Designing a minibinder against a bacterial DUF488 family protein

The surface that the binder covers on this bacterial DUF488 family protein is made mostly of loops, with a stretch of helix alongside. It mixes charged side chains, chiefly arginines, with aromatic, aliphatic and uncharged polar ones.

Target sequence: MTIRIKRVYDAPSTADGSRVLVDRLWPRGVSRARADLDEWLKDVAPSPGLRTWWNHDPDRIDEFAVRYRAELDVDPTAAVAVARLRSLVAANARAGTAITLVYGARDPLVNHARILGEYLEATRTAPPAASPPAAGPPAGEHARTSPGSLPAGTPPTP

The starting design is a helical minibinder of 65 residues: GMTKEEIKDYFEELRIAAKQVPDLKNLSTEELYKLFLEFLKDTKGEFSAEDAIKDFREWYAKKQQ

Here is the predicted structure of the unmutated complex.
């Protein structure tokens, strides 16, 4: 139901639901057991060229977001990974559980996982222009995984 | 410490990225690898995977001073 993001270095919680790593590289200093991931979808991460150009520059975050969403829309390898991720989002929504996009980047606001989460929310219930659910409280150890931000509030048939 | 496989994966990412970075694009693969090993030694793993290229570039710029 709710798409969350969480740094891989923060402790896993049952409120995380399905945990999906969305980085290209495995995080430093984290064992697979401690990461507690359901899946690693490296192909949904930004391309190496885009990440190099961006260099995590906050002044470029808006242009990065435009280019990253374009990759998610257009690149065939990314499209396969996005389709898999949408399938996981749908399965968790049916189960009433969260899905958490796990990332390693240092800045919790200036990272691709936030943009990916927004991208998925924007297209979940009305592909052409669905807005993300209202900004709920940030996920804590007991993130809100209950209703109240369900995308079903916007019917797909205009 | 990084494992041999971590070193290989991170260096491959750096090698690809370096072709697009003006300060790095003219370094040979061997030169870049030697610098990467110095970076690993100097930082003792104080970098994140997603910021690794940025951290390397900043380290390299300081090294050039």
């Amino acid at each position: 139901m709710t798409i969350r993001i969480k740094r891989v270095y923060d402790a896993p919680s049952t409120a995380d639901g399905s945990r999906v790593l969305v980085d290209r590289l495995w995080p430093r200093g984290v064992s697979r057991a401690r990461a507690d991931l359901d899946e690693w979808l490296k192909d949904v991460a930004p391309s190496p060229g885009l990440r190099t150009w961006w260099n995590h520059d906050p002044d470029r975050i808006d242009e990065f977001a435009v280019r990253y969403r374009a990759e998610l829309d257009v690149d065939p390898t990314a499209a396969v990974a996005v389709a898999r991720l949408r399938s996981l989002v749908a399965a968790n929504a049916r189960a009433g559980t969260a899905i958490t996009l796990v990332y390693g980047a240092r800045d919790p606001l200036v990272n691709h996982a936030r943009i990916l989460g927004e991208y998925l929310e924007a297209t979940r219930t009305a592909p052409p222009a669905a807005s993300p659910p209202a900004a709920g409280p940030p996920a804590g150890e007991h993130a809100r995984t209950s209703p109240g931000s369900l995308p079903a509030g916007t019917p797909p048939t205009p | 410490g990084m494992t041999k496989e971590e070193i290989k994966d991170y260096f491959e990412e750096l090698r690809i990225a370096a072709k697009q970075v003006p300060d790095l694009k003219n370094l040979s693969t061997e030169e870049l690898y030697k610098l990467f090993l110095e970076f690993l030694k100097d930082t003792k793993g104080e970098f994140s995977a997603e910021d690794a290229i940025k951290d390397f570039r900043e380290w390299y710029a300081k090294k050039q001073q």

All structures and binding effects described here come from computation, not experiment. Each trial makes one or two substitutions in the parent, meaning the best design so far, and is ranked against it. Residues belong to the binder unless identified as the target's.

1. What does E13→D do, shortening an acidic side chain in helix 1?

Prediction: The ranking stays about the same, and the starting design remains the parent. Aspartate keeps the charge of glutamate with less reach, but neither design is placed reliably on the target, so there are no contacts to compare.

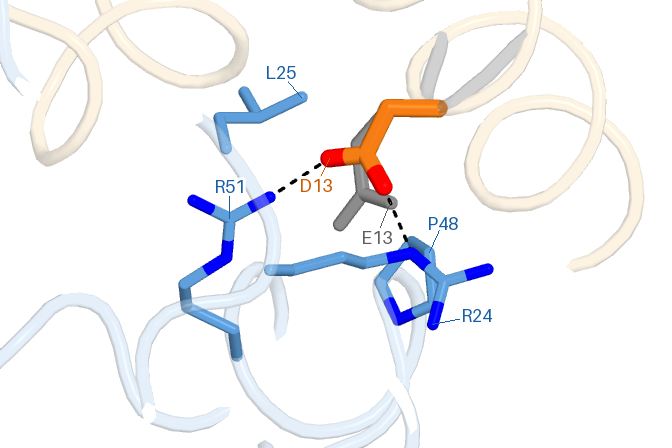
E13→D, with the old side chain in gray, the new one in orange and target residues R24, L25, P48 and R51 in blue. The close-ups each come from a single predicted structure, whose polar contacts are dashed; the discussion ignores those that don't recur across predictions.

2. Does it matter if S48→D adds a negative charge to the loop before helix 3?

Prediction: Binding is expected to change little, and the substitution is dropped. An acid might seem a natural partner for the target's arginines, yet the binder's position is uncertain with either residue.

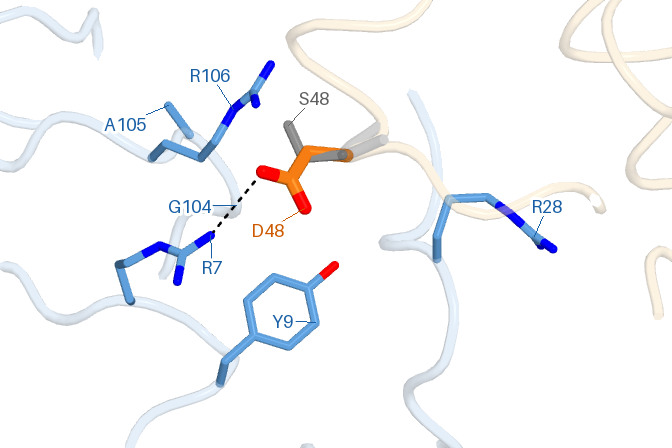
S48→D, shown with target residues R7, Y9, R28, G104, A105 and R106.

3. How does Y10→H fare, putting a smaller, more polar ring in helix 1?

Prediction: It ranks lower than the parent. Histidine offers less surface for packing than tyrosine, but without a dependable model of either complex the cause remains open.

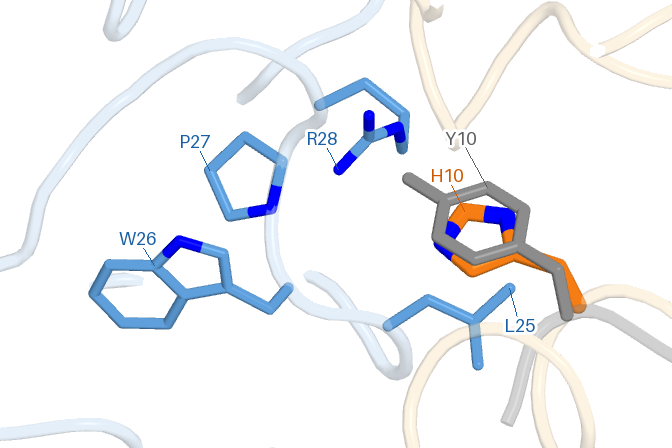
Y10→H beside target residues L25, W26, P27 and R28.

4. What if E13→R reverses a charge in helix 1?

Prediction: The reversal is expected to hurt, so E13 stays. Again neither design settles into a trustworthy position, and contacts cannot explain the result.

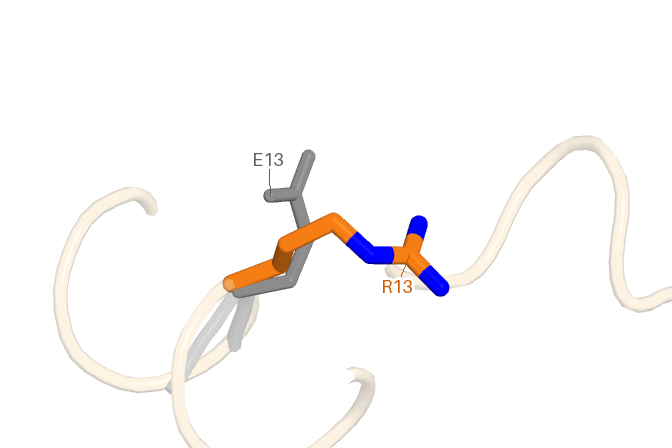
E13→R, with the old binder overlaid on the new pose and no target residue near enough to draw.

5. What follows from A17→S + K54→F, which add a hydroxyl to helix 1 and an aromatic ring to helix 3?

Prediction: The pair is predicted to strengthen binding greatly, and this design becomes the parent. The binder now has a defined place on the target. S17 hydrogen-bonds to target N55, while F54 rests against target H56. A small polar group suits an asparagine amide, and a flat ring suits a histidine, so the two may anchor both helices at one patch. Their separate contributions are unknown.

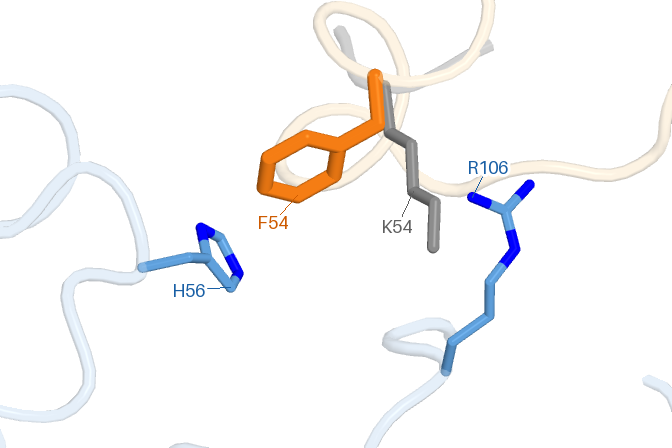
K54→F near target H56 and R106, with the old binder overlaid on the new pose.

6. How does the design respond to Q20→L + F47→M, in helix 1 and the loop before helix 3?

Prediction: It ranks far higher, and both substitutions are carried forward. Q20 only grazes target N55, whereas L20 packs against target T52, whose methyl group suits a nonpolar neighbor. M47 keeps the backbone hydrogen bonds to target Y9 and R28, though not the phenylalanine's packing on that arginine.

The binder also shifts. E13 meets target P48, and F54 and R57 engage target N55, while Y10, L40 and T43 lose hydrogen bonds to target R28. A better fit around the target's helix may explain the gain, but neither substitution can be credited alone.

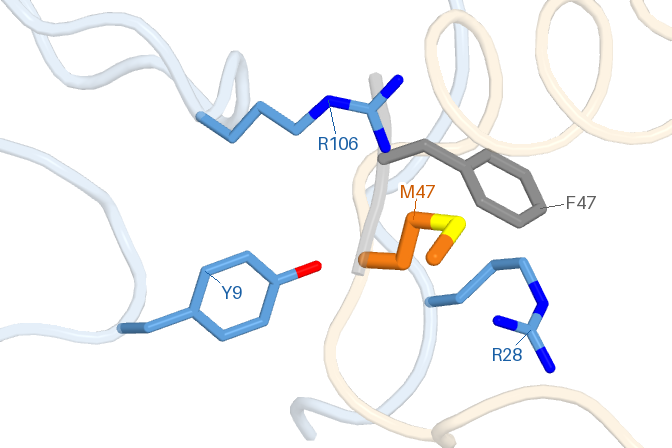
F47→M with target Y9, R28 and R106, the old binder superimposed on the new pose.

7. What happens when E46→V + E50→A replace acids in the loop and helix 3 with nonpolar residues?

Prediction: Binding is predicted to weaken sharply. In the parent, E46 lies against target Y9 and forms a salt bridge with target R34; V46 merely brushes target R28. E50 hydrogen-bonds to the backbone of target R24 and L25 and packs against target L25 and R51, whereas A50 contacts only target A105. The binder moves and finds other contacts, which apparently do not make up for the polar ones lost. Either substitution could be responsible.

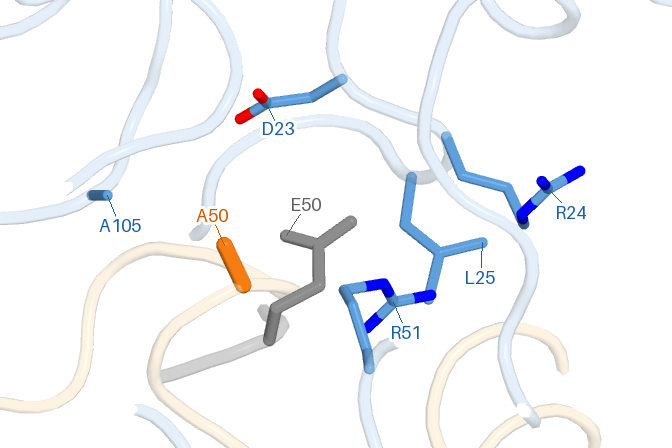
E50→A among target residues D23, R24, L25, R51 and A105.

8. Where does L37→S + S48→I rank, with helix 2 made more polar and the loop less so?

Prediction: Far lower than the parent. The binder no longer has a reliable placement. S48 sits against target G104 and makes a backbone hydrogen bond to target Y9, a close approach that branched isoleucine may obstruct. L37 has no lasting contact with the target, but serine there could loosen the binder's own fold. The trial cannot separate these possibilities.

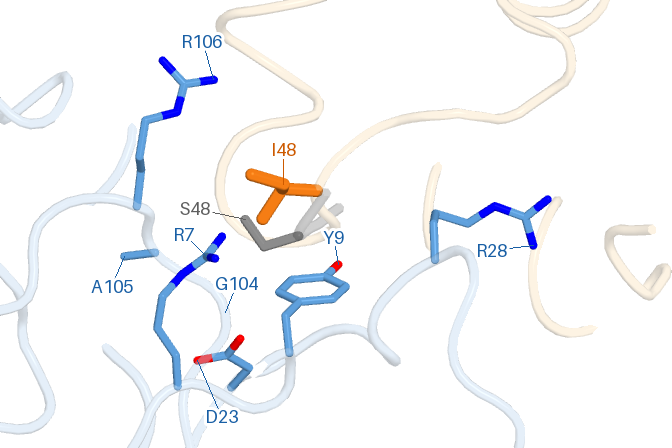
S48→I with surrounding target residues, including Y9, G104, A105 and R106.

9. What is the effect of M47→F + F54→K, which restore two starting residues?

Prediction: Together they are expected to hurt considerably, so M47 and F54 stay. The contacts do not explain why. F47 keeps the backbone bonds and adds packing on target R28, while K54 still lies against target N55 and H56 and gains a hydrogen bond to the asparagine's backbone. Extra contacts need not mean stronger predicted binding.

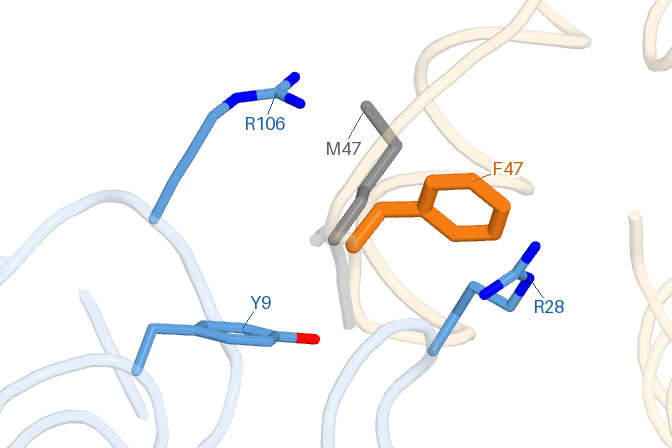
M47→F alongside target Y9, R28 and R106.

10. What comes of M2→R + E50→Q, adding a positive charge near the N-terminus and removing a negative one from helix 3?

Prediction: This design ranks much lower. M2 has no steady partner on the target, but R2 brings its charge close to target R28, which may repel it. Q50 avoids the like-charge encounter between E50 and target D23, yet loses the hydrogen bonds to the target backbone and keeps only packing on target R51. Both changes make the binder more positive, plausibly a poor match for an arginine-rich surface.

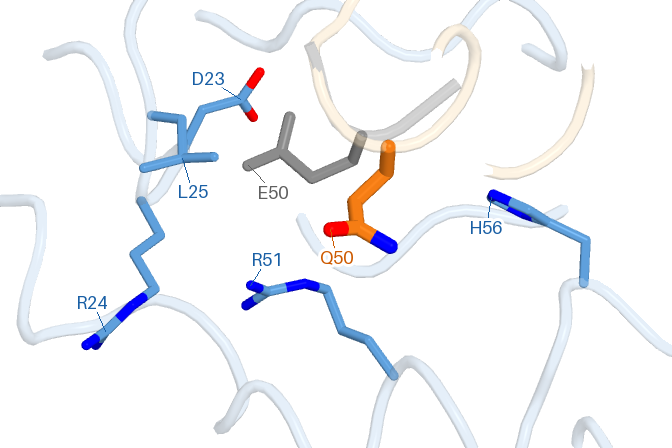
E50→Q amid target D23, R24, L25, R51 and H56.

11. How do F11→M + A52→K play out, exchanging a ring in helix 1 for a flexible chain and adding a lysine to helix 3?

Prediction: They are predicted to weaken binding substantially. Position 11 makes no consistent target contact with either residue. A52 scarcely reaches target R28, whereas K52 packs against it and hydrogen-bonds to the backbone of target W26. The binder shifts, gaining a salt bridge from D51 to target R51 but losing the M47 backbone bonds to target Y9 and R28. Lysine may displace that loop, though an effect of M11 on the fold is also possible.

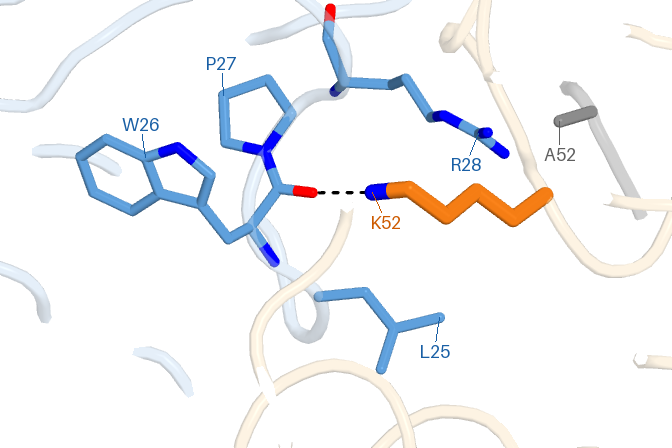
A52→K next to target L25, W26, P27 and R28.

12. Do I16→L + K44→Q, a change of branching in helix 1 and a loss of charge in the loop, make a difference?

Prediction: The pair ranks lower and is set aside. I16 packs against target P48, and the K44 backbone hydrogen-bonds to target R28; their replacements only skim target T52 and R28, respectively. As the binder moves, Y10 and T43 gain hydrogen bonds to target R28, but F54 leaves target H56. Even modest substitutions seem able to disturb packing elsewhere.

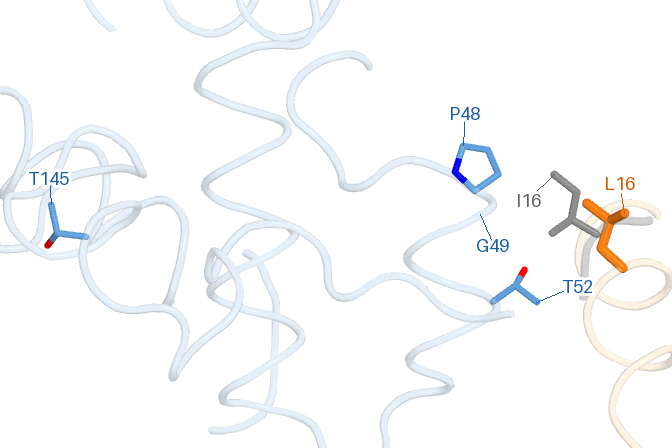
I16→L with target P48, G49, T52 and T145.

13. What does A52→F do, placing a large aromatic side chain in helix 3?

Prediction: It is expected to help, and the design becomes the parent. A52 has only a glancing contact with target R28, and F52 has no persistent target contact at all. Elsewhere, E6 and Y10 now pack against target W26, and L20 against target G49, while E50 loses its packing on target R51. The benefit is probably indirect, perhaps through nonpolar packing within the binder that alanine or lysine would supply less well.

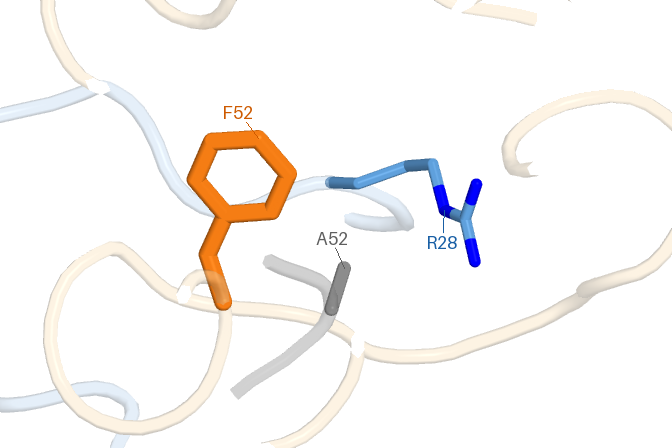
A52→F, shown with target R28.

14. What if Y10→I swaps the tyrosine in helix 1 for a branched aliphatic residue?

Prediction: Predicted binding weakens greatly. Y10 lies against target L25 and W26 and hydrogen-bonds to the tryptophan's backbone. I10, lacking both ring and hydroxyl, contacts target R28 instead. The binder shifts, and salt bridges from E13 to target R51 and from E46 to target R7 disappear, although E50 and D51 now pair with target R51. Since histidine also ranks lower in trial 3, tyrosine's combination of size and a polar tip may be what fits.

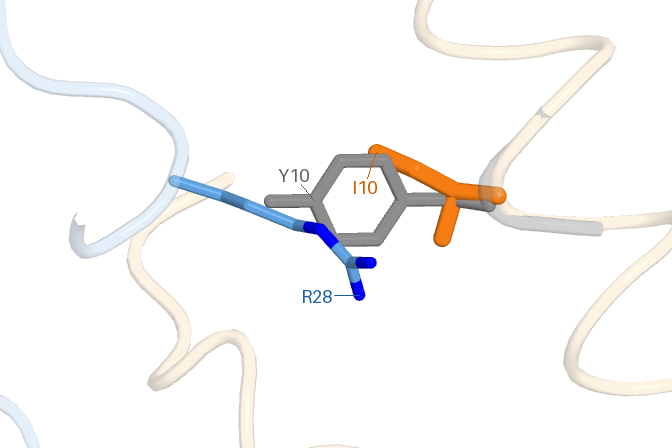
Y10→I near target R28, with the old binder laid over the new pose.

15. How does E50→D compare, keeping the charge in helix 3 on a shorter side chain?

Prediction: It ranks about level, and the parent is retained. In this parent, E50 packs against target A105, hydrogen-bonds to target H112 and uses its backbone to bond to target H56. D50 preserves all of these, although it sits near the like charge of target D23 and D51 loses its packing on target A105. Either acid appears able to do the job.

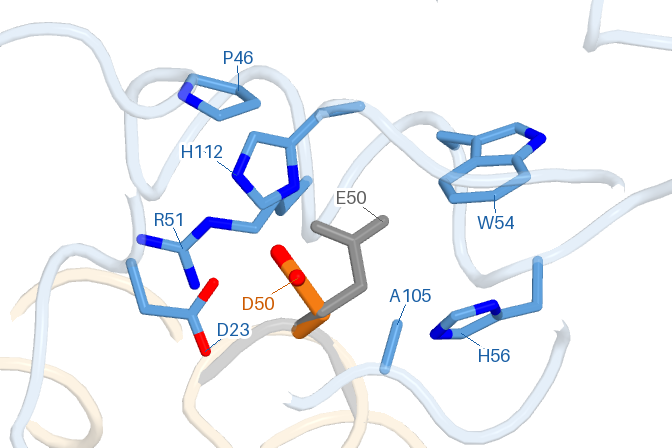
E50→D with nearby target residues, including D23, H56, A105 and H112.

16. What results from M47→Q, which puts a polar side chain of similar length in the loop?

Prediction: The substitution is expected to hurt. M47 in this parent both packs against target R28 and shares a backbone-to-backbone hydrogen bond with it. Q47 loses both, keeping only the backbone bond to target Y9. Nearby, G45 lets go of target R28, and E46 of target R7. A nonpolar side chain may help seat the loop, although trial 9 leaves open whether phenylalanine serves as well as methionine.

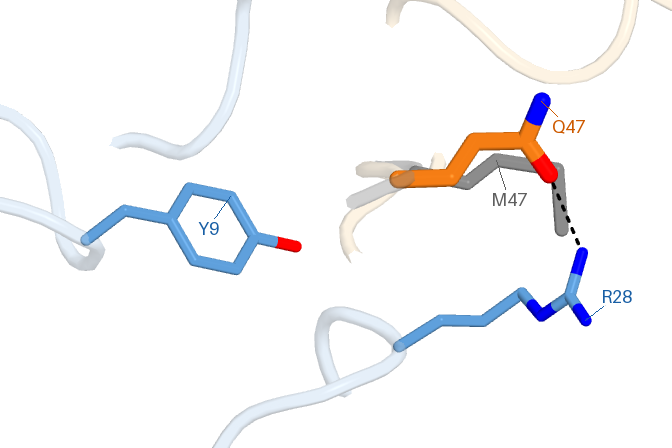
M47→Q beside target Y9 and R28.

17. Does F54→H, a change to a more polar ring in helix 3, alter the ranking?

Prediction: It is essentially unchanged, and the parent keeps F54. Histidine packs against target N55 and H56 just as phenylalanine does, suggesting that either flat ring fits this patch.

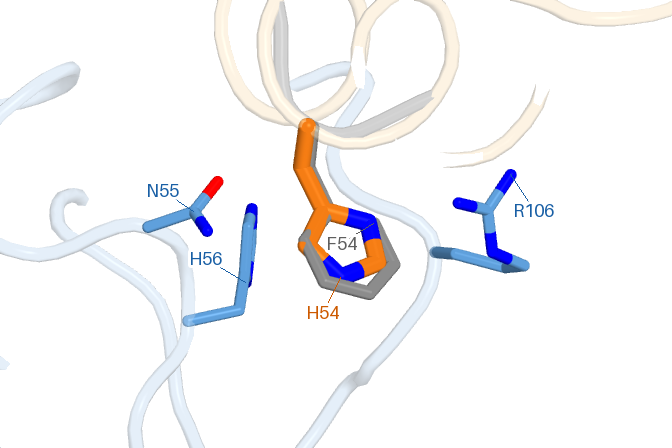
F54→H with target N55, H56 and R106.

The best design overall comes from trial 13. It carries A17→S + Q20→L + F47→M + A52→F + K54→F, ranks far higher than the start and has a confidently predicted interface.

Final sequence: GMTKEEIKDYFEELRISAKLVPDLKNLSTEELYKLFLEFLKDTKGEMSAEDFIFDFREWYAKKQQ

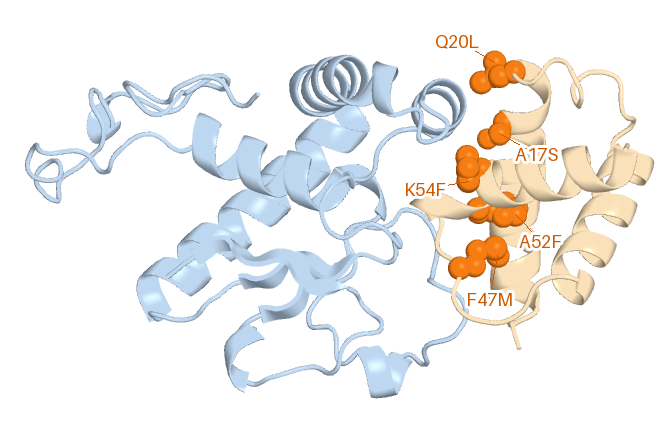
The final complex, with the target in pale blue, the binder in pale orange and side chains that differ from the start as orange spheres.

What does this target want from a binder? Along helix 1, the predictions favor tyrosine at 10, against target L25 and W26. They also favor a small hydroxyl at 17 and leucine at 20, both meeting target T52, though each is tested only in a pair. In the loop, methionine is preferred to glutamine at 47, where the backbone bonds to target Y9 and R28, and a small serine at 48 fits against target G104. Helix 3 does well with either acid at 50, phenylalanine at 52 as apparent indirect support, and a ring at 54 against target N55 and H56.

Acids complement the target's arginines in the final model: E13 pairs with target R24 and R51, E46 with target R7, and D51 and D55 with target R106. The predictions disfavor histidine or isoleucine at 10 and arginine at 13. On the less certain evidence of paired substitutions, they also argue against removing the acids at 46 and 50, adding bulk at 48, or placing positive charges at 2, 52 or 54.